The target is the catalytic subunit of molybdopterin synthase from a fungus of the Pezizomycotina, an enzyme that helps build the molybdenum cofactor.

Target sequence: MVRELHEHGCHVALTFECLSISDTIDRVRSPKAGAIVLFAGTTRDSFQGKEVKELEYTSYEPLALQTMLNICKATREKYSLTAIAIIHRLGKVPIGEESILITASSPHRQAAWRAGEEALEECKAKVEVWKWEEMADENASSWRANQDAVDPEKVGVSHNDE

The starting design is a minibinder of 78 residues: MSKKSTKAEKDAHFAAVAKEMRKDSRRFLRRAREMGAGEEELEDIRQFLIGLFLIAAERLGQADDVAALERFIRALQQ

Backbone model:
Amino acid sequence: MVRELHEHGCHVALTFECLSISDTIDRVRSPKAGAIVLFAGTTRDSFQGKEVKELEYTSYEPLALQTMLNICKATREKYSLTAIAIIHRLGKVPIGEESILITASSPHRQAAWRAGEEALEECKAKVEVWKWEEMADENASSWRANQDAVDPEKVGVSHNDE
Amino acid sequence: MSKKSTKAEKDAHFAAVAKEMRKDSRRFLRRAREMGAGEEELEDIRQFLIGLFLIAAERLGQADDVAALERFIRALQQ
Repeated sequence: MVRELHEHGCHVALTFECLSISDTIDRVRSPKAGAIVLFAGTTRDSFQGKEVKELEYTSYEPLALQTMLNICKATREKYSLTAIAIIHRLGKVPIGEESILITASSPHRQAAWRAGEEALEECKAKVEVWKWEEMADENASSWRANQDAVDPEKVGVSHNDE
Repeated sequence: MSKKSTKAEKDAHFAAVAKEMRKDSRRFLRRAREMGAGEEELEDIRQFLIGLFLIAAERLGQADDVAALERFIRALQQ
């Protein structure tokens, strides 16, 4: 089973292991890059005003990996990045632990910042992950897909804020 | 005081979850087809989605609701 894709300057992976910030930054490190930006999405203890007990992520991996790679390729091209990586954790992600890392490197800091922000918004809109939200109130637990990925009429109105 | 849900509340919640899962799953299959998935991969995706539904039914105490499962499977064939 392939859980990682790599193309020139683009790295994407799905893993059941804890995410490593240092390893992820190293994937985009280069003598040609003067800036590296990293975003870490972490599990909060609440969602929509309700107490969260735990989150569990799953995906149809071949499609999710391809979408993540497409986002990296488009973003790298648009901002002329040196490299970009997106790593998403699957399985149970405890409160405070990282579910996603996005990192971009560029000769200049402004491109790295803008690329990181855009890649994050693209991931929230398009990456095909499903999240089981185990809530303190059992009548609030459910699977949730990325809303923008499954309802194009809701693009631009996101409930998956950080 | 305990916040134990009634049977009616549990049934209503599962119905809402099932309705959302049918909607989200059909859109996922549609997007997969637009990205070039053939019928063999679409069938793999349907099995994945059925697996998610079975997990939700079990976790919500609704594993015996055969009619809901049949309805979910039917929705994936459209």

The site centres on strands that display the target's Trp130, Trp132 and Trp143, together with Glu56 and Thr58. Bordering them are Tyr60 in a loop, Leu63 in a helix and another loop running from Glu138 to Ser141. The binder meets this surface with its first two helices. All structures and outcomes described here come from computation, and none has been measured in an experiment.

## Trial 1: A32W

Carrying A32W, the binder is predicted to bind more weakly than the starting design. Its Ala32, in helix 1, only grazes the target's Leu63. Tryptophan rests against that leucine, but the binder's Glu41, Phe48 and Ala56 lose contact with the target's Tyr60, Thr58 and Trp132, respectively. The large ring may gain its local contact at the cost of seating helix 2 less well.

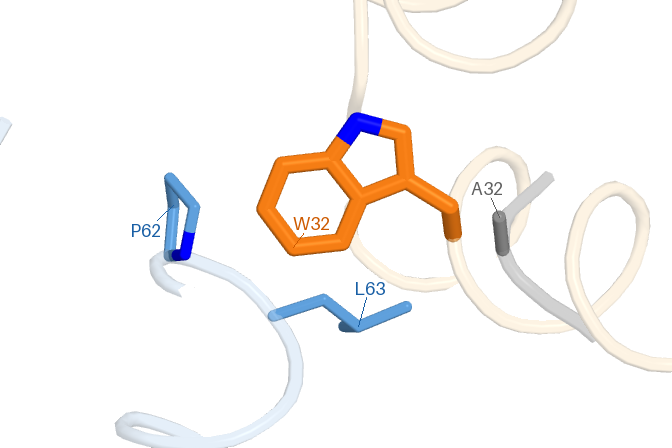
A32W beside the target's Pro62 and Leu63, with the old side chain in gray, the new one in orange and target residues in blue. Dashes in these pictures mark polar contacts in a single prediction; a bond that most other predictions lack is treated as absent in the text.

## Trial 2: D24R, R31M and F48I

Together, D24R, R31M and F48I greatly weaken predicted affinity for the target. In the starting binder, Asp24 lies against the target's Trp130, Ala145 and Val150, while Arg31 forms a salt bridge with the target's Glu128. From helix 2, Phe48 covers the target's Thr58, Ser59, Tyr60 and Trp130. The variant cannot be placed reliably, so its contacts are unknown. Losing the charge pair or the aromatic ring could matter, as could reversing the charge at position 24.

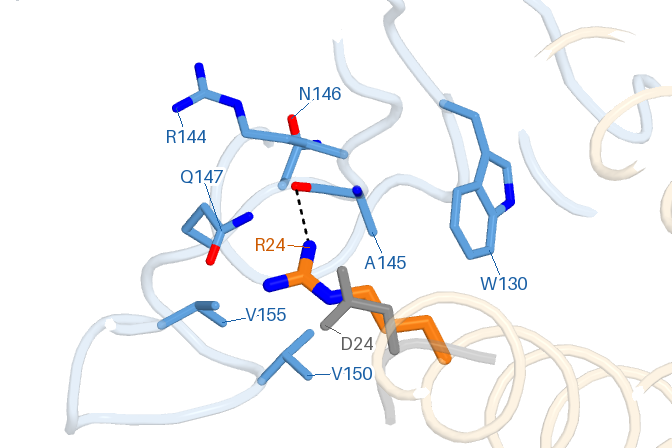
D24R among target residues including Trp130, Arg144, Ala145 and Val150.

## Trial 3: K10I, S25E and R59T

For K10I, S25E and R59T, the computed verdict on binding is strongly unfavorable. The binder's Lys10 and Arg59 form salt bridges with the target's Glu138 and Glu56, and neither replacement can do so. S25E also puts a charge where serine lightly brushes the target's Trp130. Poorer charge matching is a plausible cause, although no dependable model of the complex emerges.

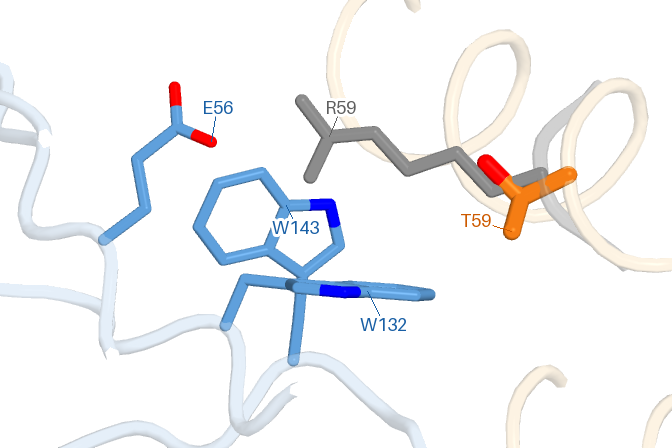
R59T, with the variant superimposed on the earlier design's pose, near the target's Glu56, Trp132 and Trp143.

## Trial 4: F48L

With F48L, the binder is severely impaired in modelled binding relative to the starting design. Of the four target residues under the phenylalanine ring, leucine keeps only Tyr60. Farther along helix 2, Ile55 and Ala56 also part from the target's Trp143 and Trp132. Hydrophobicity alone seems insufficient here, probably because it takes a broad, flat ring to span the target's Tyr60 and Trp130.

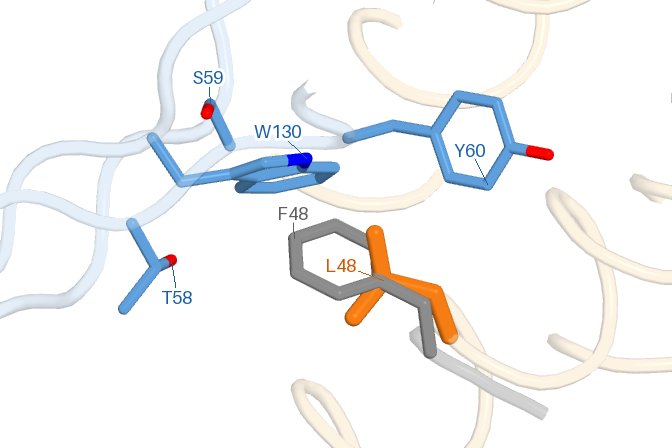
F48L against the target's Thr58, Ser59, Tyr60 and Trp130.

## Trial 5: E20R, K23R and D24A

The variant with E20R, K23R and D24A is predicted to bind more tightly than the starting design. All three changes lie in helix 1. Where Glu20 has no lasting contact, Arg20 hydrogen-bonds to the target's Ser142, though it comes near the like charge of the target's Arg144. Position 23 stays peripheral. Ala24 keeps contact with the target's Trp130 while giving up Ala145 and Val150, and the binder's Arg27 gains a hydrogen bond to the backbone of the target's Gln147.

A methyl group may suit the tryptophan surface better than a carboxylate, which is costly to strip of water, but no single change can be credited. All three are carried forward in the best design so far.

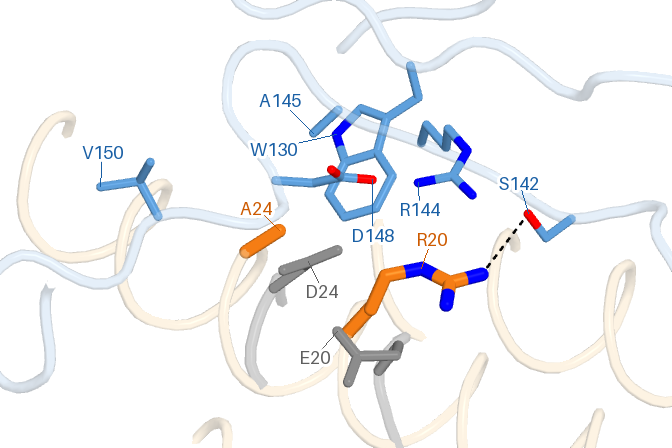
D24A and E20R with target residues including Trp130, Ser142 and Arg144.

## Trial 6: A32L, D44L and A56S

If the binder takes on A32L, D44L and A56S, its engagement with the target is expected to be greatly impaired. In the best design so far, Asp44 and Ala56 of helix 2 rest on the target's Tyr60 and Trp132. The variant has no trustworthy placement. Added bulk near the target's Leu63 or a hydroxyl against Trp132 might be unwelcome, but the cause remains unresolved.

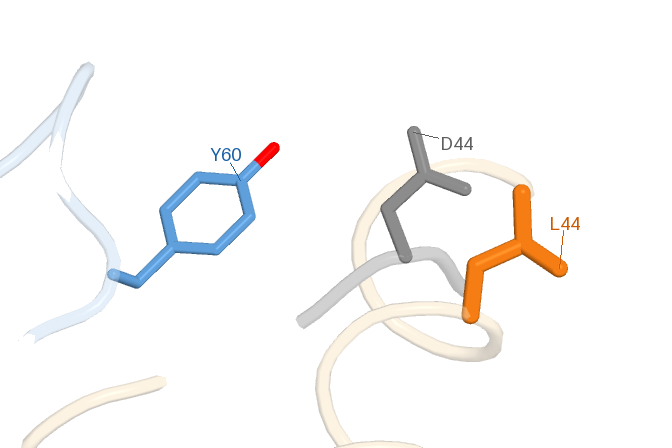
D44L beside the target's Tyr60, with the variant overlaid on the earlier design's pose.

## Trial 7: R26S, D44F and I55L

Carrying R26S, D44F and I55L, the binder is predicted to be far weaker than the best design so far. Its Arg26 has no regular partner, whereas its Asp44 and Ile55 meet the target's Tyr60 and Trp143. The two changes in helix 2 are therefore the likelier causes, since both alter the shape presented to an aromatic ring. The modelled complex is too uncertain to show new contacts.

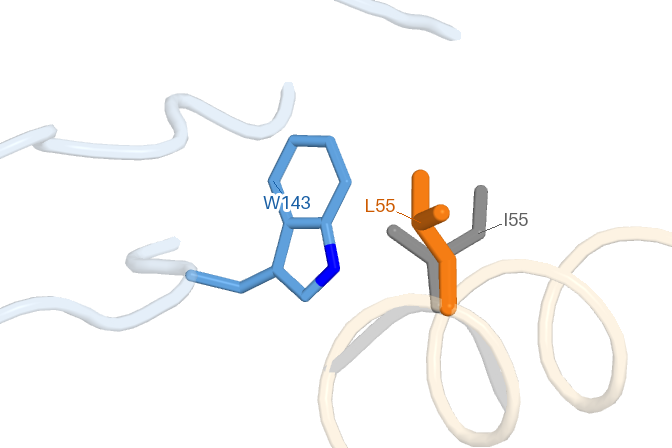
I55L near the target's Trp143, with the variant set onto the earlier design's pose.

## Trial 8: F48Q

F48Q sharply lowers computed affinity. Like leucine, glutamine holds on to the target's Tyr60 but loses Thr58, Ser59 and Trp130. The target's Trp143 also loses its contact with the binder's Ile55 and its backbone hydrogen bond with the binder's Leu52. A polar and a nonpolar replacement thus behave much alike, which points to the missing ring as the shared cause.

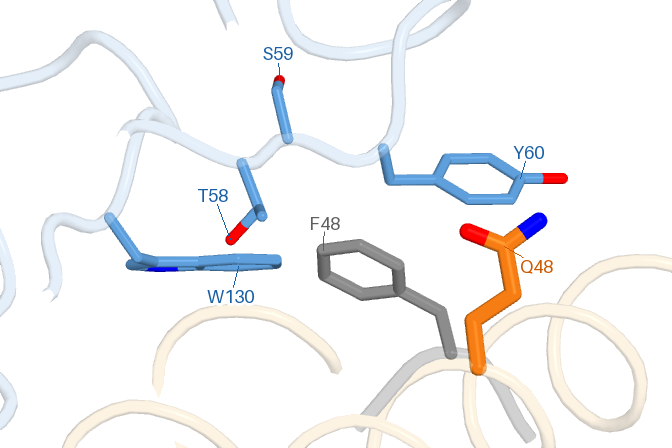
F48Q with the target's Thr58, Ser59, Tyr60 and Trp130.

## Trial 9: R20E, A24D and L49F

For R20E, A24D and L49F, the predicted effect on binding is highly unfavorable. Two of the changes restore starting residues: Glu20 forfeits the hydrogen bond to the target's Ser142, and Asp24 only skims the target's Trp130 and Ala145. In helix 2, Phe49 meets Trp130 as leucine does, but the binder's Met21 loses contact with that ring. Undoing part of the earlier gain may contribute, although its effect cannot be separated from that of L49F.

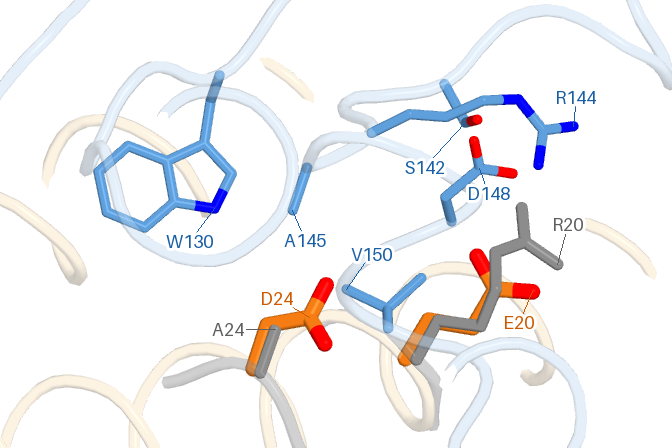
R20E and A24D near target residues including Trp130, Ser142, Arg144 and Ala145.

## Trial 10: H13T, R23Y and R59Y

With H13T, R23Y and R59Y, modelled binding falls far below that of the best design so far. His13, in helix 1, hydrogen-bonds to the target's backbone at Asn139 and Ser141, whereas the shorter threonine scarcely reaches Asn139. The binder's Tyr59 stays on the target's Trp132 but cannot replace the salt bridge to Glu56. The binder shifts, and its Tyr23 finds the target's Val157 and Asp161. This new packing apparently does not repay the lost polar contacts.

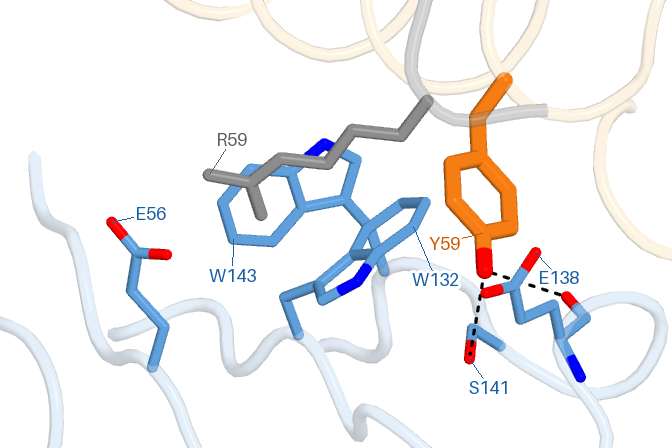
R59Y among the target's Glu56, Trp132, Glu138, Ser141 and Trp143.

## Trial 11: L49W

The L49W variant is computed to bind about as tightly as the best design so far. The binder's Leu49 touches the target's Trp130, and tryptophan reaches Trp143 as well. The binder moves, bringing its Arg20 and Ala24 into contact with Trp143, while its His13 leaves the target's Asn139 and its Met21 leaves Trp130. Gains and losses appear to cancel, and Leu49 is retained.

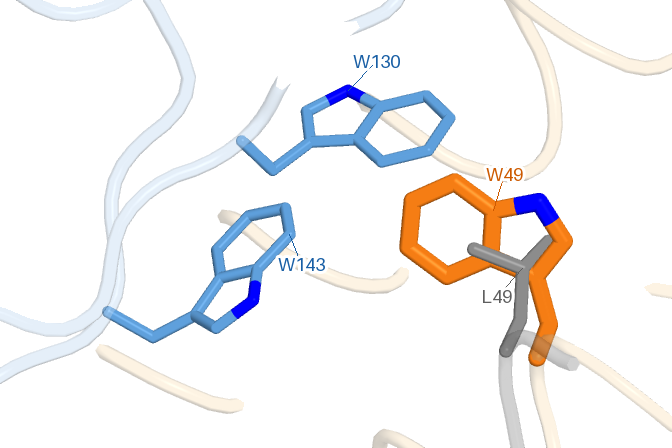
L49W beside the target's Trp130 and Trp143.

## Trial 12: M21Y, R30N and L52I

If the binder takes on M21Y, R30N and L52I, its hold on the target is expected to be much poorer. Its Met21 and Leu52 each span the target's Trp130 and Trp143, one from each helix, while position 30 is marginal. Tyr21 keeps only Trp143. Ile52 keeps only Trp130, also losing the target's Thr58 and the backbone hydrogen bond to Trp143. A rigid ring and a side chain branched close to the backbone may fit these tryptophans less well, though neither is tested alone.

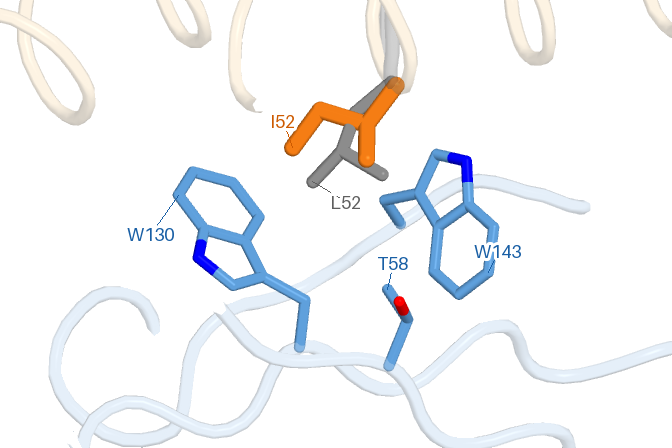
L52I with the target's Thr58, Trp130 and Trp143.

## Trial 13: R30I

Carrying R30I, the binder is predicted to be much the same in strength as the best design so far. Arg30, in helix 1, just brushes the target's Glu153, and isoleucine makes no persistent contact, so little seems to be at stake. The bond from the binder's Arg27 to the target's Gln147 disappears without evident cost. The change is not kept.

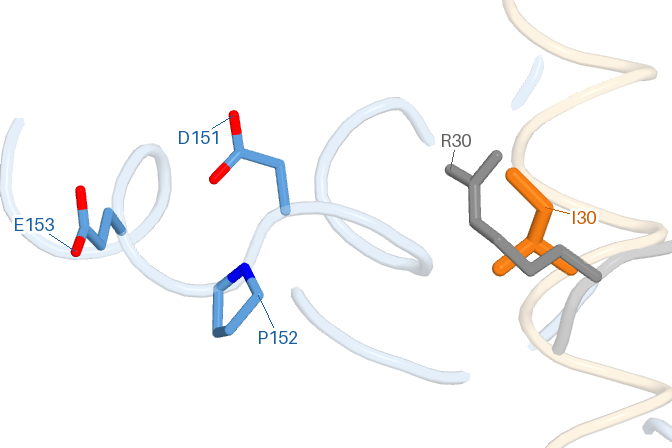
R30I near the target's Asp151, Pro152 and Glu153.

## Trial 14: F48I

F48I on its own greatly weakens predicted affinity. Phenylalanine links the target's Thr58, Ser59 and Tyr60 with Trp130, and with isoleucine in its place the binder has no reliable position. This change alone could account for the result of trial 2, though its companions there are not thereby shown to be harmless. As with leucine and glutamine, the absent aromatic face is the likely reason.

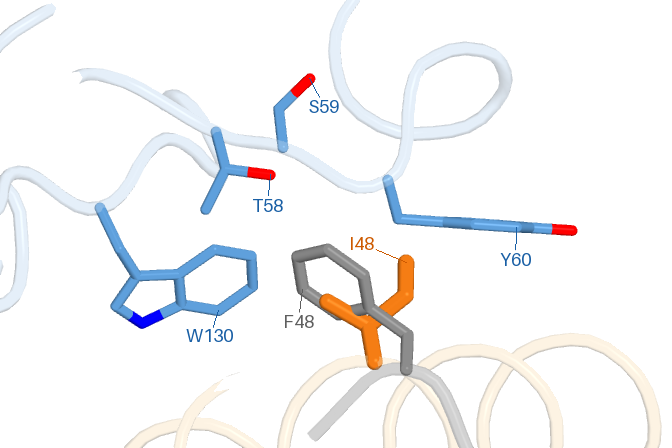
F48I alongside the target's Thr58, Ser59, Tyr60 and Trp130.

## Trial 15: R23P

For R23P, the computed verdict on binding is neutral. The binder's Arg23 hardly reaches the target's Asp151, and proline has no stable contact. The binder's Arg27 again loses its bond to the target's Gln147. Proline usually strains a helix, so this tolerance in helix 1 probably says more about the position's small part in the interface than about folding. Arg23 stays.

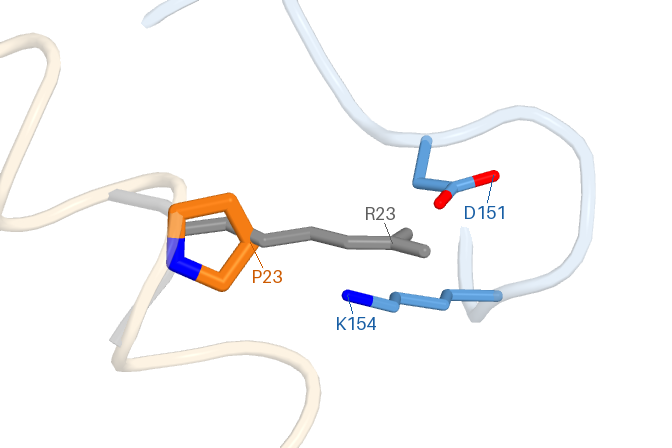
R23P near the target's Asp151 and Lys154.

## Trial 16: R20G

The R20G variant is predicted to bind more tightly than the best design so far. Glycine gives up arginine's hydrogen bond to the target's Ser142 and forms no lasting contact of its own. It also removes a positive charge from beside the target's Arg144, and relief of that repulsion may outweigh the lost bond. The change is carried forward.

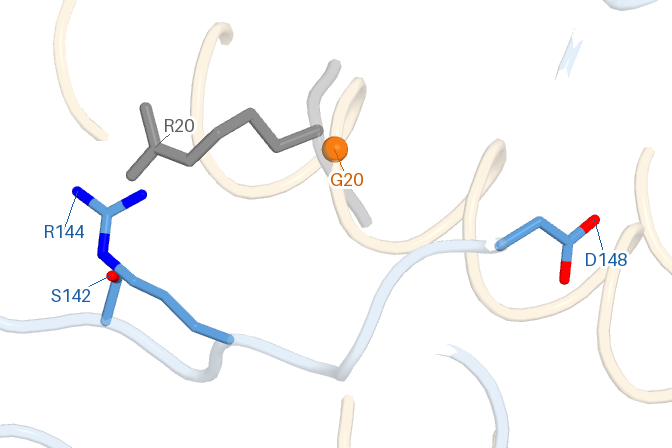
R20G with the target's Ser142, Arg144 and Asp148.

## The resulting design

The best design overall carries E20G, K23R and D24A relative to the start, and its predicted binding is far better.

Final sequence: MSKKSTKAEKDAHFAAVAKGMRRASRRFLRRAREMGAGEEELEDIRQFLIGLFLIAAERLGQADDVAALERFIRALQQ

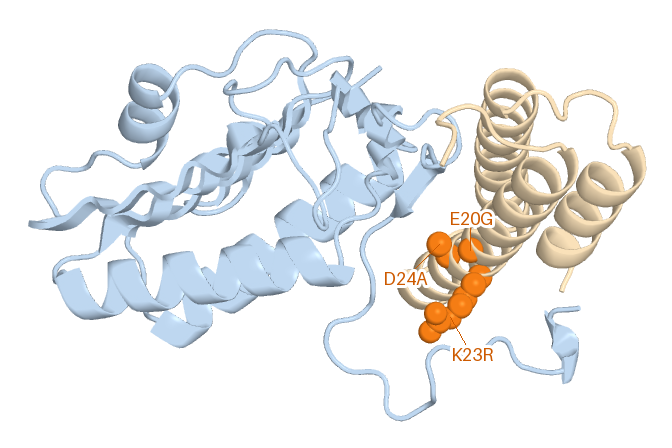
The whole final complex, with the target in pale blue, the binder in pale orange and the side chains that differ from the start as orange spheres.

The predictions favor a binder that fits closely over the target's aromatic residues. The clearest requirement is the binder's Phe48, whose ring spans the target's Tyr60 and Trp130; leucine, isoleucine and glutamine all fall far short. Around it, the binder's Met21, Phe28, Leu49, Leu52 and Ile55 supply nonpolar cover for Trp130 and Trp143, and its Ala56 and Leu60 do the same for Trp132. The binder's His13 offers hydrogen bonds to the target's loop backbone, and its Arg59 a positive charge for the target's Glu56. Support for keeping His13, Met21, Leu52, Ile55, Ala56 and Arg59 comes from contacts and combined changes, so it is less direct.

On helix 1, the predictions favor small, uncharged residues at positions 20 and 24, although only glycine at 20 is tested alone. Binder positions 23 and 30 each tolerate a very different residue, and position 49 accepts tryptophan without gain. The features to avoid appear to be a positive charge beside the target's Arg144, a bulky ring at binder position 32, and new peripheral contacts that come at the expense of packing on the target's tyrosine and tryptophans.